# Minibinder mutations against a Myxococcota MaoC-like domain-containing protein

The target is a MaoC-like domain-containing protein from Myxococcota.

Target sequence: MPIPDDFEQESLYAPSQWYVHDVLEIDRDGDRVVALIDTNRIGELVEAQRPWPGHEPHLPGAVAIQVTGTLGNLHALYVLGLKASEGWVGYGTHVRDARFRKMGRIGPPIHATLTATRKRQMQGVWFVNYRFVFEQDGEPVYESEQTAAWRRHPGAAS

Starting binder: ETKKELDISLEELEDKYKDSDNYFSIQNGDYIIFQVVDPDDYLDSTFYVSDLKTGKLYEVLDDDTFTLN

Predicted starting complex, target first:
């Protein structure tokens, strides 16, 4: 499935900074989002990698972290119903067990999975716990456990 | 029972966790919400809510949803 049309309207970042190029699954009951990273479309952070011996083109760690944010935004919008147009914004709060299991390669696509393992609403603020697993050719390349807080800002639009 | 009022001030709570790597706070309207994450199990957090109008501080006992009136 292509990225849903209203995500561009509601996302916290412009499309160039999503690093997600297709959404493969949104499971509302299972709190699960699966998206595709087209490693050939990452852009400057791969193009800037100097070709030192042993420094092959690869998935930048910074892109992996940014993709966790894009996945969190997809979950917030399509599972929790939290719209930026209604004043909702979110922030990452902790990254706990980030592991780069294998070098992500340029060429084969990466399947990036978010599972929201806990959702709590405390005085109007959503606190969400996530597990992330990114796979390439069936092998894990990145995984982490992360948390975020989502809050609605007051204003005319909210 | 969804909450327990604490006898300590907001400053005392902040002092307790000021050197911790496992807390986060955020203000929403007249409330400050504190999350203290268990360093051994990220799914296990303790929440506190400071009501800025009354000066009262609460420990949240409800697991999924909590709102002061």
């Amino acid at each position: 499935m292509p990225i849903p049309d209203d995500f561009e309207q509601e996302s916290l970042y412009a499309p160039s900074q999503w690093y997600v190029h297709d959404v493969l699954e949104i499971d509302r009951d299972g709190d699960r989002v699966v998206a595709l990273i087209d490693t050939n479309r990452i852009g400057e952070l791969v193009e800037a990698q100097r070709p030192w011996p042993g420094h092959e083109p690869h998935l930048p760690g910074a892109v992996a972290i940014q993709v966790t944010g894009t996945l969190g935004n997809l979950h917030a919008l399509y599972v929790l119903g939290l719209k930026a147009s209604e004043g909702w914004v979110g922030y990452g709060t902790h990254v706990r067990d980030a592991r780069f299991r294998k070098m992500g390669r340029i060429g084969p696509p990466i399947h990036a999975t978010l599972t929201a393992t806990r959702k709590r609403q405390m005085q109007g603020v959503w606190f969400v716990n996530y597990r992330f697993v990114f796979e390439q050719d069936g092998e894990p390349v990145y995984e982490s456990e992360q948390t975020a807080a989502w809050r609605r800002h007051p204003g005319a639009a909210s | 029972e969804t909450k327990k009022e604490l006898d300590i001030s907001l400053e005392e709570l902040e002092d307790k966790y000021k050197d911790s790597d496992n807390y986060f706070s955020i203000q929403n309207g007249d409330y400050i919400i504190f999350q203290v994450v268990d360093p051994d199990d990220y799914l296990d957090s303790t929440f506190y809510v400071s009501d800025l109008k009354t000066g009262k501080l609460y420990e949240v006992l409800d697991d999924d949803t909590f709102t002061l009136n």

All structures and binding effects described here are predicted by computation, not measured in a laboratory.

## The binder's sheet and loops

The starting binder, the initial reference, receives valine in place of Ile26 and glutamate in place of Leu68. Ile26 rests against the target's Val125 and Arg151, while Leu68 makes a backbone hydrogen bond to its Gln123. For this binder, the pair is predicted to hinder binding severely. No reliable pose emerges, so the cause is unclear.

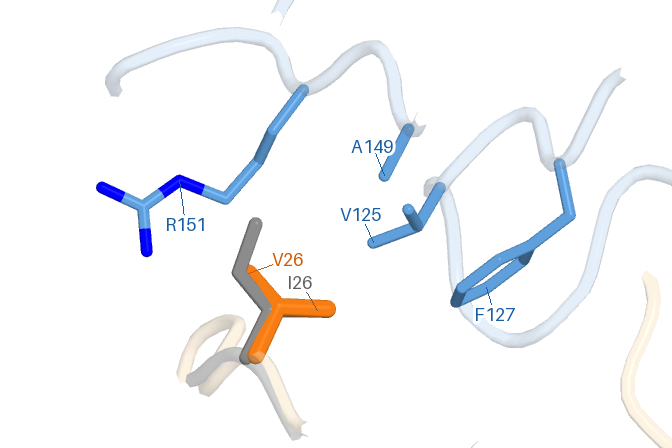
Valine in place of Ile26 near the target's Val125 and Arg151, with the old side chain gray, the new one orange and target residues blue. Here and below, any dashes link polar atoms that lie close in one sampled model; the discussion ignores those that don't recur across predictions.

The next design has leucine in place of Phe47, which lies against the target's Arg120, Met122 and Phe127, and glutamate in place of Asp63, whose backbone hydrogen bonds reach Arg118 and Arg120. With these mutations, the binder is expected to grip more loosely than the reference. Its placement is too uncertain to explain why.

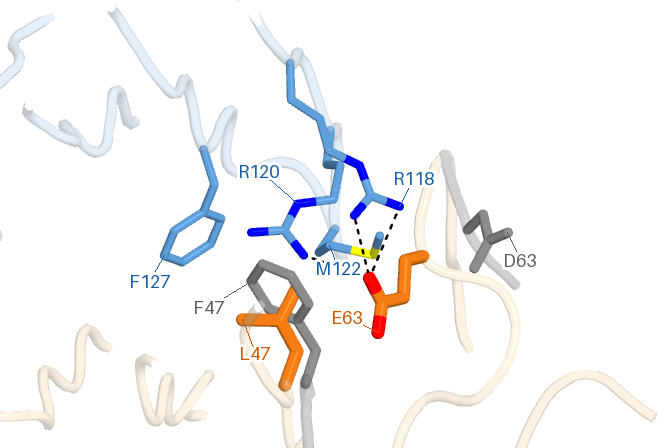
Leucine at 47 and glutamate at 63, with the target's Arg118, Arg120, Met122 and Phe127.

One loop takes methionine in place of Tyr42 and asparagine in place of Leu43. Both old residues contact the target's Asn129, and Tyr42 also meets Arg96 and Glu145. Set against the reference, this design's predicted binding is superior, and it becomes the reference. Met42 additionally reaches the target's Gln146 and Thr147, while Asn43 hydrogen-bonds to Thr117, Arg118 and Asn129. A flexible chain and a small amide may both suit this polar patch.

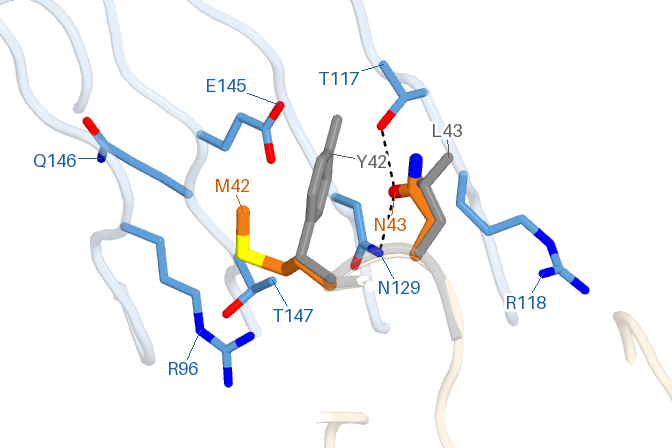
Methionine at 42 and asparagine at 43, with the target's Thr117, Asn129 and Thr147.

Glutamine in place of Phe24 comes with lysine in place of Gln35. Both old residues touch the target's Phe127, and Phe24 also covers Thr93 and Ala149. If these are applied, computed binding stays about flat, and the reference is kept. Gln24 retains only the target's Thr93, but Lys35 adds a hydrogen bond to Asn129, possibly offsetting the lost packing.

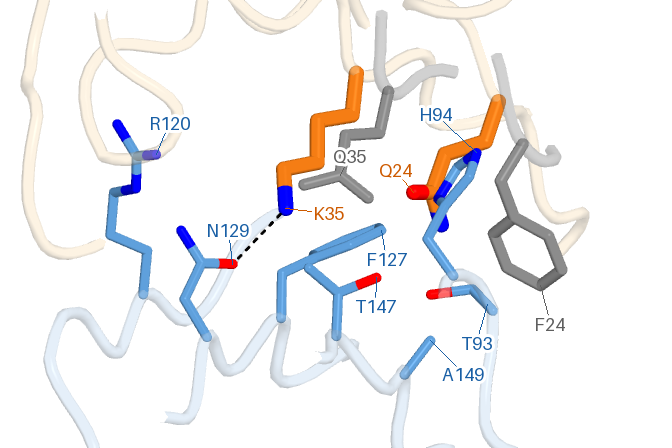
Glutamine at 24 and lysine at 35, with the target's Thr93, Phe127 and Asn129.

Methionine in place of Ile26, beside the target's Val125 and Arg151, is paired with valine in place of Ser45, which hydrogen-bonds to its Arg120. The pair probably impairs binding, according to the prediction. Met26 keeps its neighbors, but Val45 merely leans on the target's Arg120, and the binder's Phe24 leaves Ala149. Losing the serine hydroxyl may contribute.

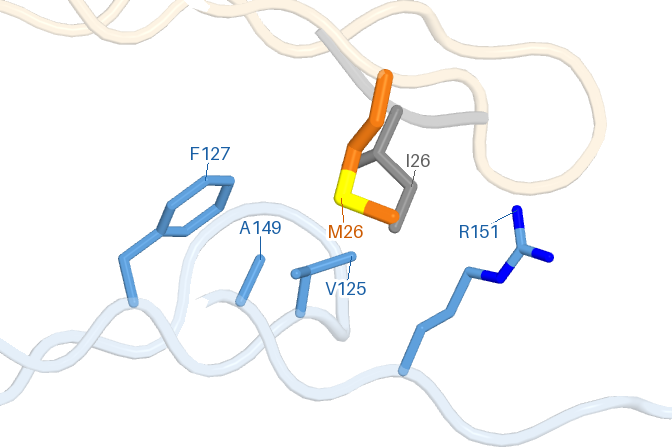
Methionine at 26, with the target's Val125 and Arg151.

Aspartate in place of Asn43, the partner of the target's Thr117, Arg118 and Asn129, accompanies phenylalanine in place of Thr65, which grazes Gln121 and Met122. For this binder, the change is modelled as roughly binding-neutral and is not kept. Asp43, similar in shape to asparagine, preserves the hydrogen bonds, and Phe65 settles against the target's Gln121.

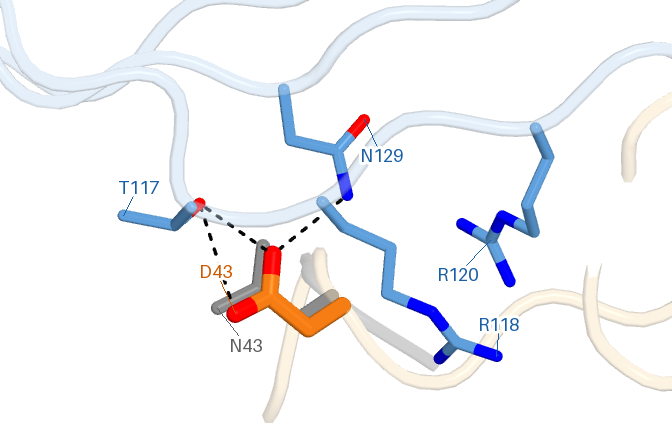
Aspartate at 43, with the target's Thr117, Arg118, Arg120 and Asn129.

## Around the target's Gln123 and Phe127

Methionine in place of Ile33 alters a strand residue lying on the target's Met122, Gln123 and Phe127. It comes with glutamate in place of Asp38, which has a backbone hydrogen bond to the target's Arg96. Once both are made, the predicted grip is far looser than the reference's. Glu38 keeps its bond and Met33 adds the target's Val125, but the binder's Ile26 loses Val125 and Asp63 loses Arg118. The unbranched methionine may disturb neighboring packing.

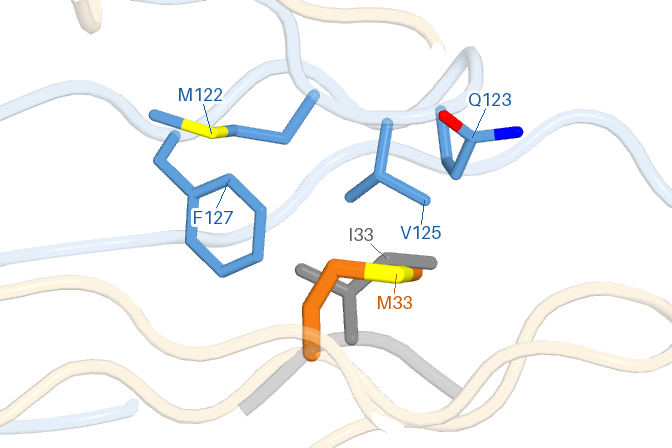
Methionine at 33, with the target's Met122, Gln123, Val125 and Phe127.

Another design has valine in place of Ile33, at that same patch, and lysine in place of Phe66, whose backbone pairs with the target's Gln121 and Gln123. Its computed binding proves far inferior to the reference's. Without a dependable pose, neither mutation can be singled out.

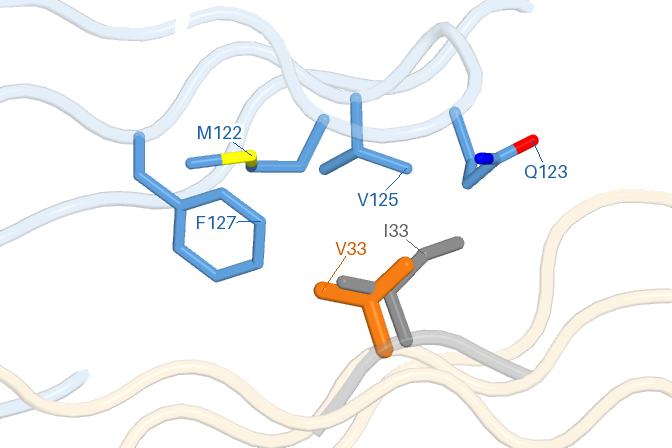
Valine at 33, with the target's Met122, Gln123, Val125 and Phe127.

Threonine in place of Tyr23 joins glutamate in place of Thr67. The old residues only brush the target's His94 and Gln123, respectively. With these applied, predicted binding goes up, and this design becomes the reference. Thr23 makes a backbone hydrogen bond to the target's His94, and Glu67 lies along Gln123. Firmer contact at either margin could explain the gain.

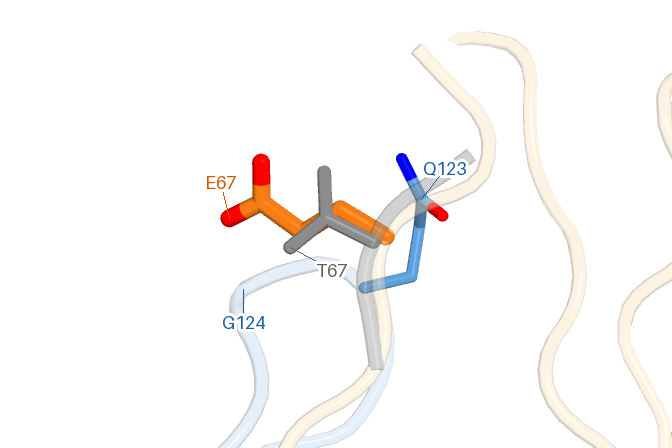
Glutamate at 67, with the target's Gln123 and Gly124.

Isoleucine in place of Glu67 and aspartate in place of Leu68 change two tail residues that contact the target's Gln123. The model suggests that they greatly impair binding. Ile67 moves to the target's Asp31 and Ala116 through Lys119, Asp68 finds no lasting partner, and the binder's Asp64 and Phe66 lose their backbone pairing with Gln121. The tail appears to have slipped off the target's strand edge.

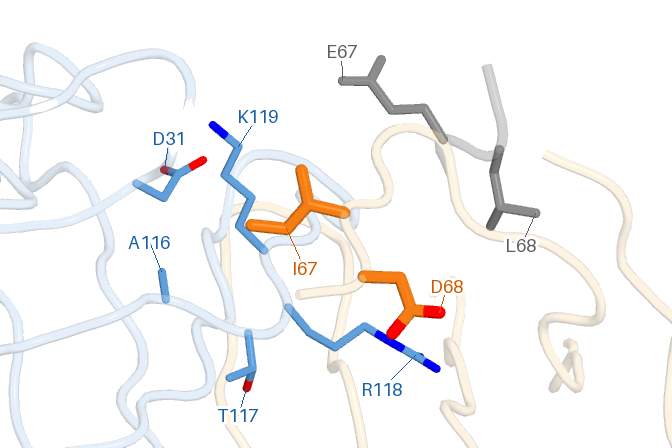
Isoleucine at 67 and aspartate at 68, with the old binder laid onto the new pose, near the target's Asp31 and Ala116 through Lys119.

## The binder's phenylalanines and loop hydrogen bonds

Glutamine in place of Phe24 returns, now with methionine in place of Phe47. Both rings touch the target's Phe127, among other residues. For this binder, the combination is predicted to hinder binding. Gln24 meets the target's Thr93 and His94, and Met47 keeps the old contacts, but the binder's Gln35 loses Phe127, and Val37 and Asp38 lose Arg96. Gln24 is tolerated alongside Lys35, so either Met47 or the absence of that lysine may matter.

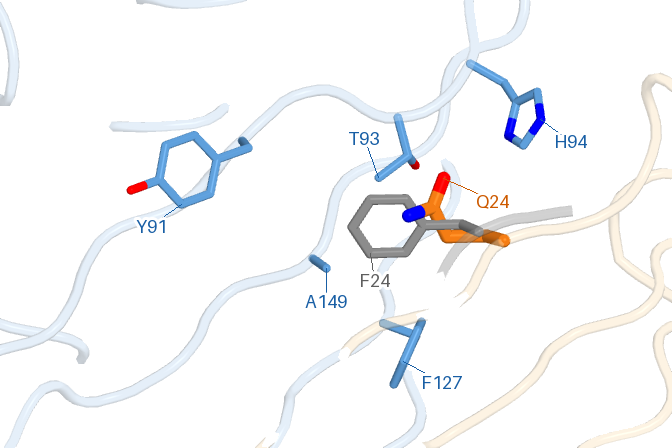
Glutamine at 24, with the target's Thr93, His94, Phe127 and Ala149.

Leucine in place of Phe24, over the target's Thr93, Phe127 and Ala149, comes with alanine in place of Leu68, bonded through the backbone to its Gln123. This binder is expected to grip far more loosely than the reference. Ala68 keeps that bond, but Leu24 misses the target's Ala149, and the binder's Thr23 and Ile26 lose His94 and Arg151, respectively. The smaller side chains may support the sheet less well.

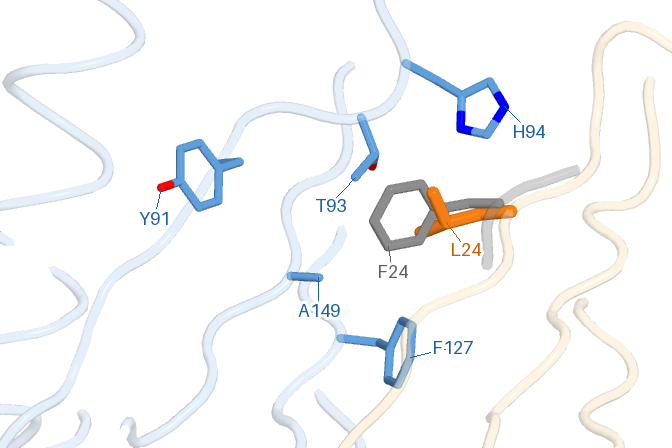
Leucine at 24, with the target's Thr93, Phe127 and Ala149.

Histidine in place of Asn43, which bonds to the target's Thr117, Arg118 and Asn129, is combined with tyrosine in place of Phe66, paired with its Gln121 and Gln123. Against the reference, modelled binding is markedly inferior. Tyr66 keeps the pairing, whereas His43 gives up the target's Arg118 and touches Glu145. The ring may fit poorly, though the tyrosine's effect is not isolated.

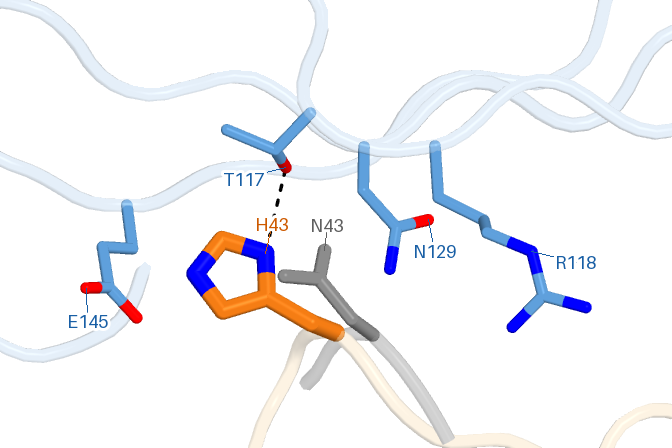
Histidine at 43, with the target's Thr117, Arg118, Asn129 and Glu145.

Aspartate in place of Asn43 revisits that site, together with alanine in place of Asp63, which has a backbone hydrogen bond to the target's Arg118. If both are applied, predicted binding goes down sharply. Asp43 holds the target's Thr117 and Asn129, but both mutated residues lose Arg118, and the backbone pairing with Gln121 disappears. Since Asp43 is tolerated alongside Phe65, Ala63 is the likelier cause, perhaps by letting the loop shift.

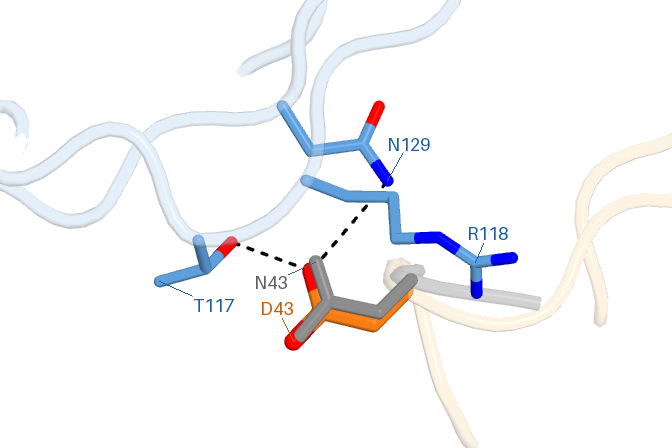
Aspartate at 43, with the target's Thr117, Arg118 and Asn129.

## The sheet face and the target's strand edge

Valine in place of Gln35, which touches the target's Phe127, is paired with tyrosine in place of Val49, which skims its Gln123. These mutations probably impair binding severely, the prediction indicates. No trustworthy pose is available to show why.

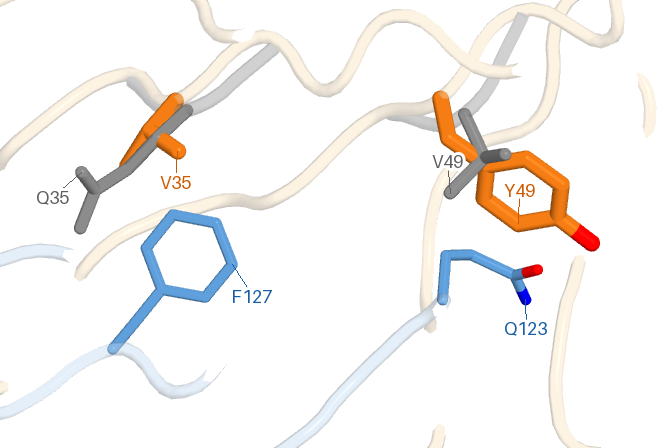
Valine at 35 and tyrosine at 49, with the target's Gln123 and Phe127.

Leucine in place of Ile33, on the target's Gln123 and Phe127, accompanies asparagine in place of Asp64, which forms a salt bridge with its Arg118. For this binder, the pair is computed to hinder binding greatly. Neutral Asn64 keeps its backbone pairing but loses the salt bridge. Like Met33, Leu33 reaches the target's Val125 while the binder's Ile26 loses it, so both charge and shape may matter.

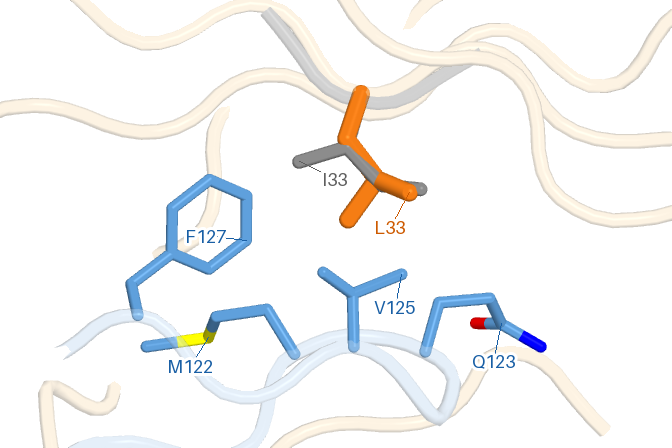
Leucine at 33, with the target's Met122, Gln123, Val125 and Phe127.

Leucine in place of Asn28 comes with alanine in place of Tyr31. Asn28 hydrogen-bonds to the backbone of the target's Gln123 and touches Val125 and Arg151, while Tyr31 rests on Gln123. Once both are made, the predicted grip is much looser than the reference's. Ala31 still meets the target's Gln123, but Leu28 makes only glancing contact, and the binder's Ile26 loses Val125 and Phe127. Leucine's side chain cannot hydrogen-bond, which may release this corner.

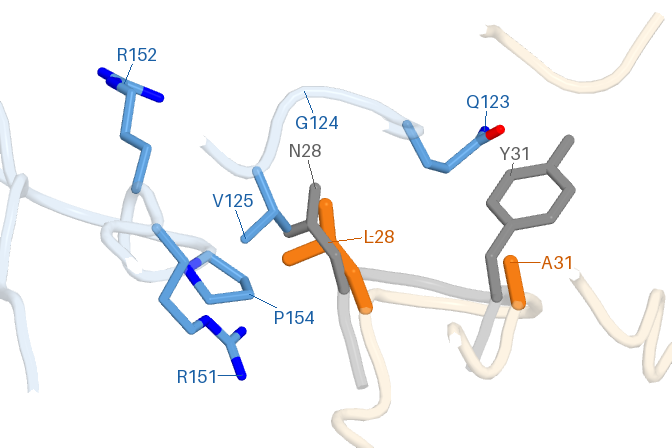
Leucine at 28 and alanine at 31, with the target's Gln123, Val125 and Arg151.

Isoleucine in place of Val37, which leans on the target's Arg96, joins methionine in place of Glu59, which has no lasting target contact. Set against the reference, this design's predicted binding is superior, and it is carried forward. Ile37 now meets the target's His94, while Met59 remains unengaged. The contacts do not clearly explain the gain.

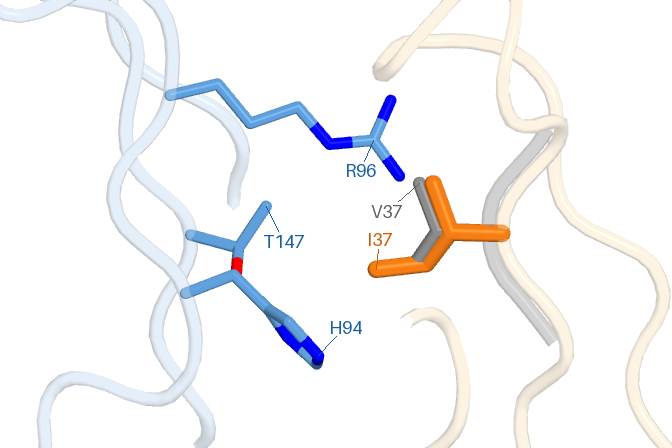
Isoleucine at 37, with the target's His94, Arg96 and Thr147.

## The interface as a whole

The best design carries Thr23, Ile37, Met42, Asn43, Met59 and Glu67, and is predicted to bind far better than the starting binder.

Final binder: ETKKELDISLEELEDKYKDSDNTFSIQNGDYIIFQVIDPDDMNDSTFYVSDLKTGKLYMVLDDDTFELN

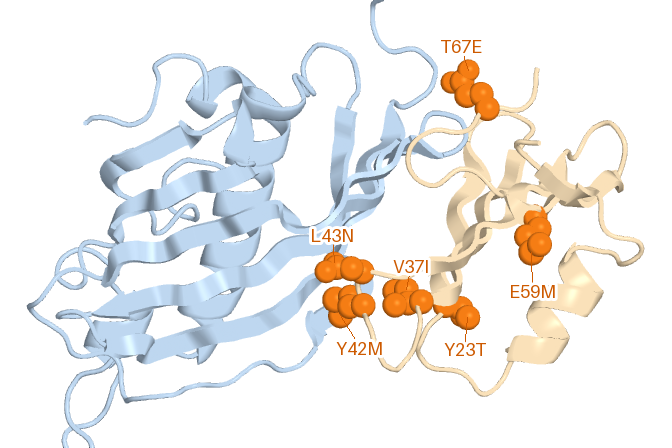
The final complex, with the target pale blue, the binder pale orange and side chains that differ from the start as orange spheres.

Because mutations come in pairs, preferences at single positions are inferences. The predictions favor a hydrophobic binder face over the target's Met122, Val125 and Phe127, with branched Ile26 and Ile33 and aromatic Phe47. Phe24 completes it, although glutamine is tolerated there alongside Lys35.

Around that face, the predictions favor polar anchors on the binder: Asn28 for the target's Gln123 backbone, asparagine or possibly aspartate at 43 beside flexible Met42 for Thr117 and Asn129, and Asp63 and Asp64 near Arg118. The binder's tail, with Phe66, Glu67 and Leu68, should follow the target's Gln121 to Gln123, while Thr23 and Ile37 meet His94.

The changes to avoid, on these predictions, are reshaping the binder's Ile26, Ile33 or Phe47, removing the amide at 28 or the charges at 63 and 64, placing a ring at 43, and replacing Phe66 or Leu68.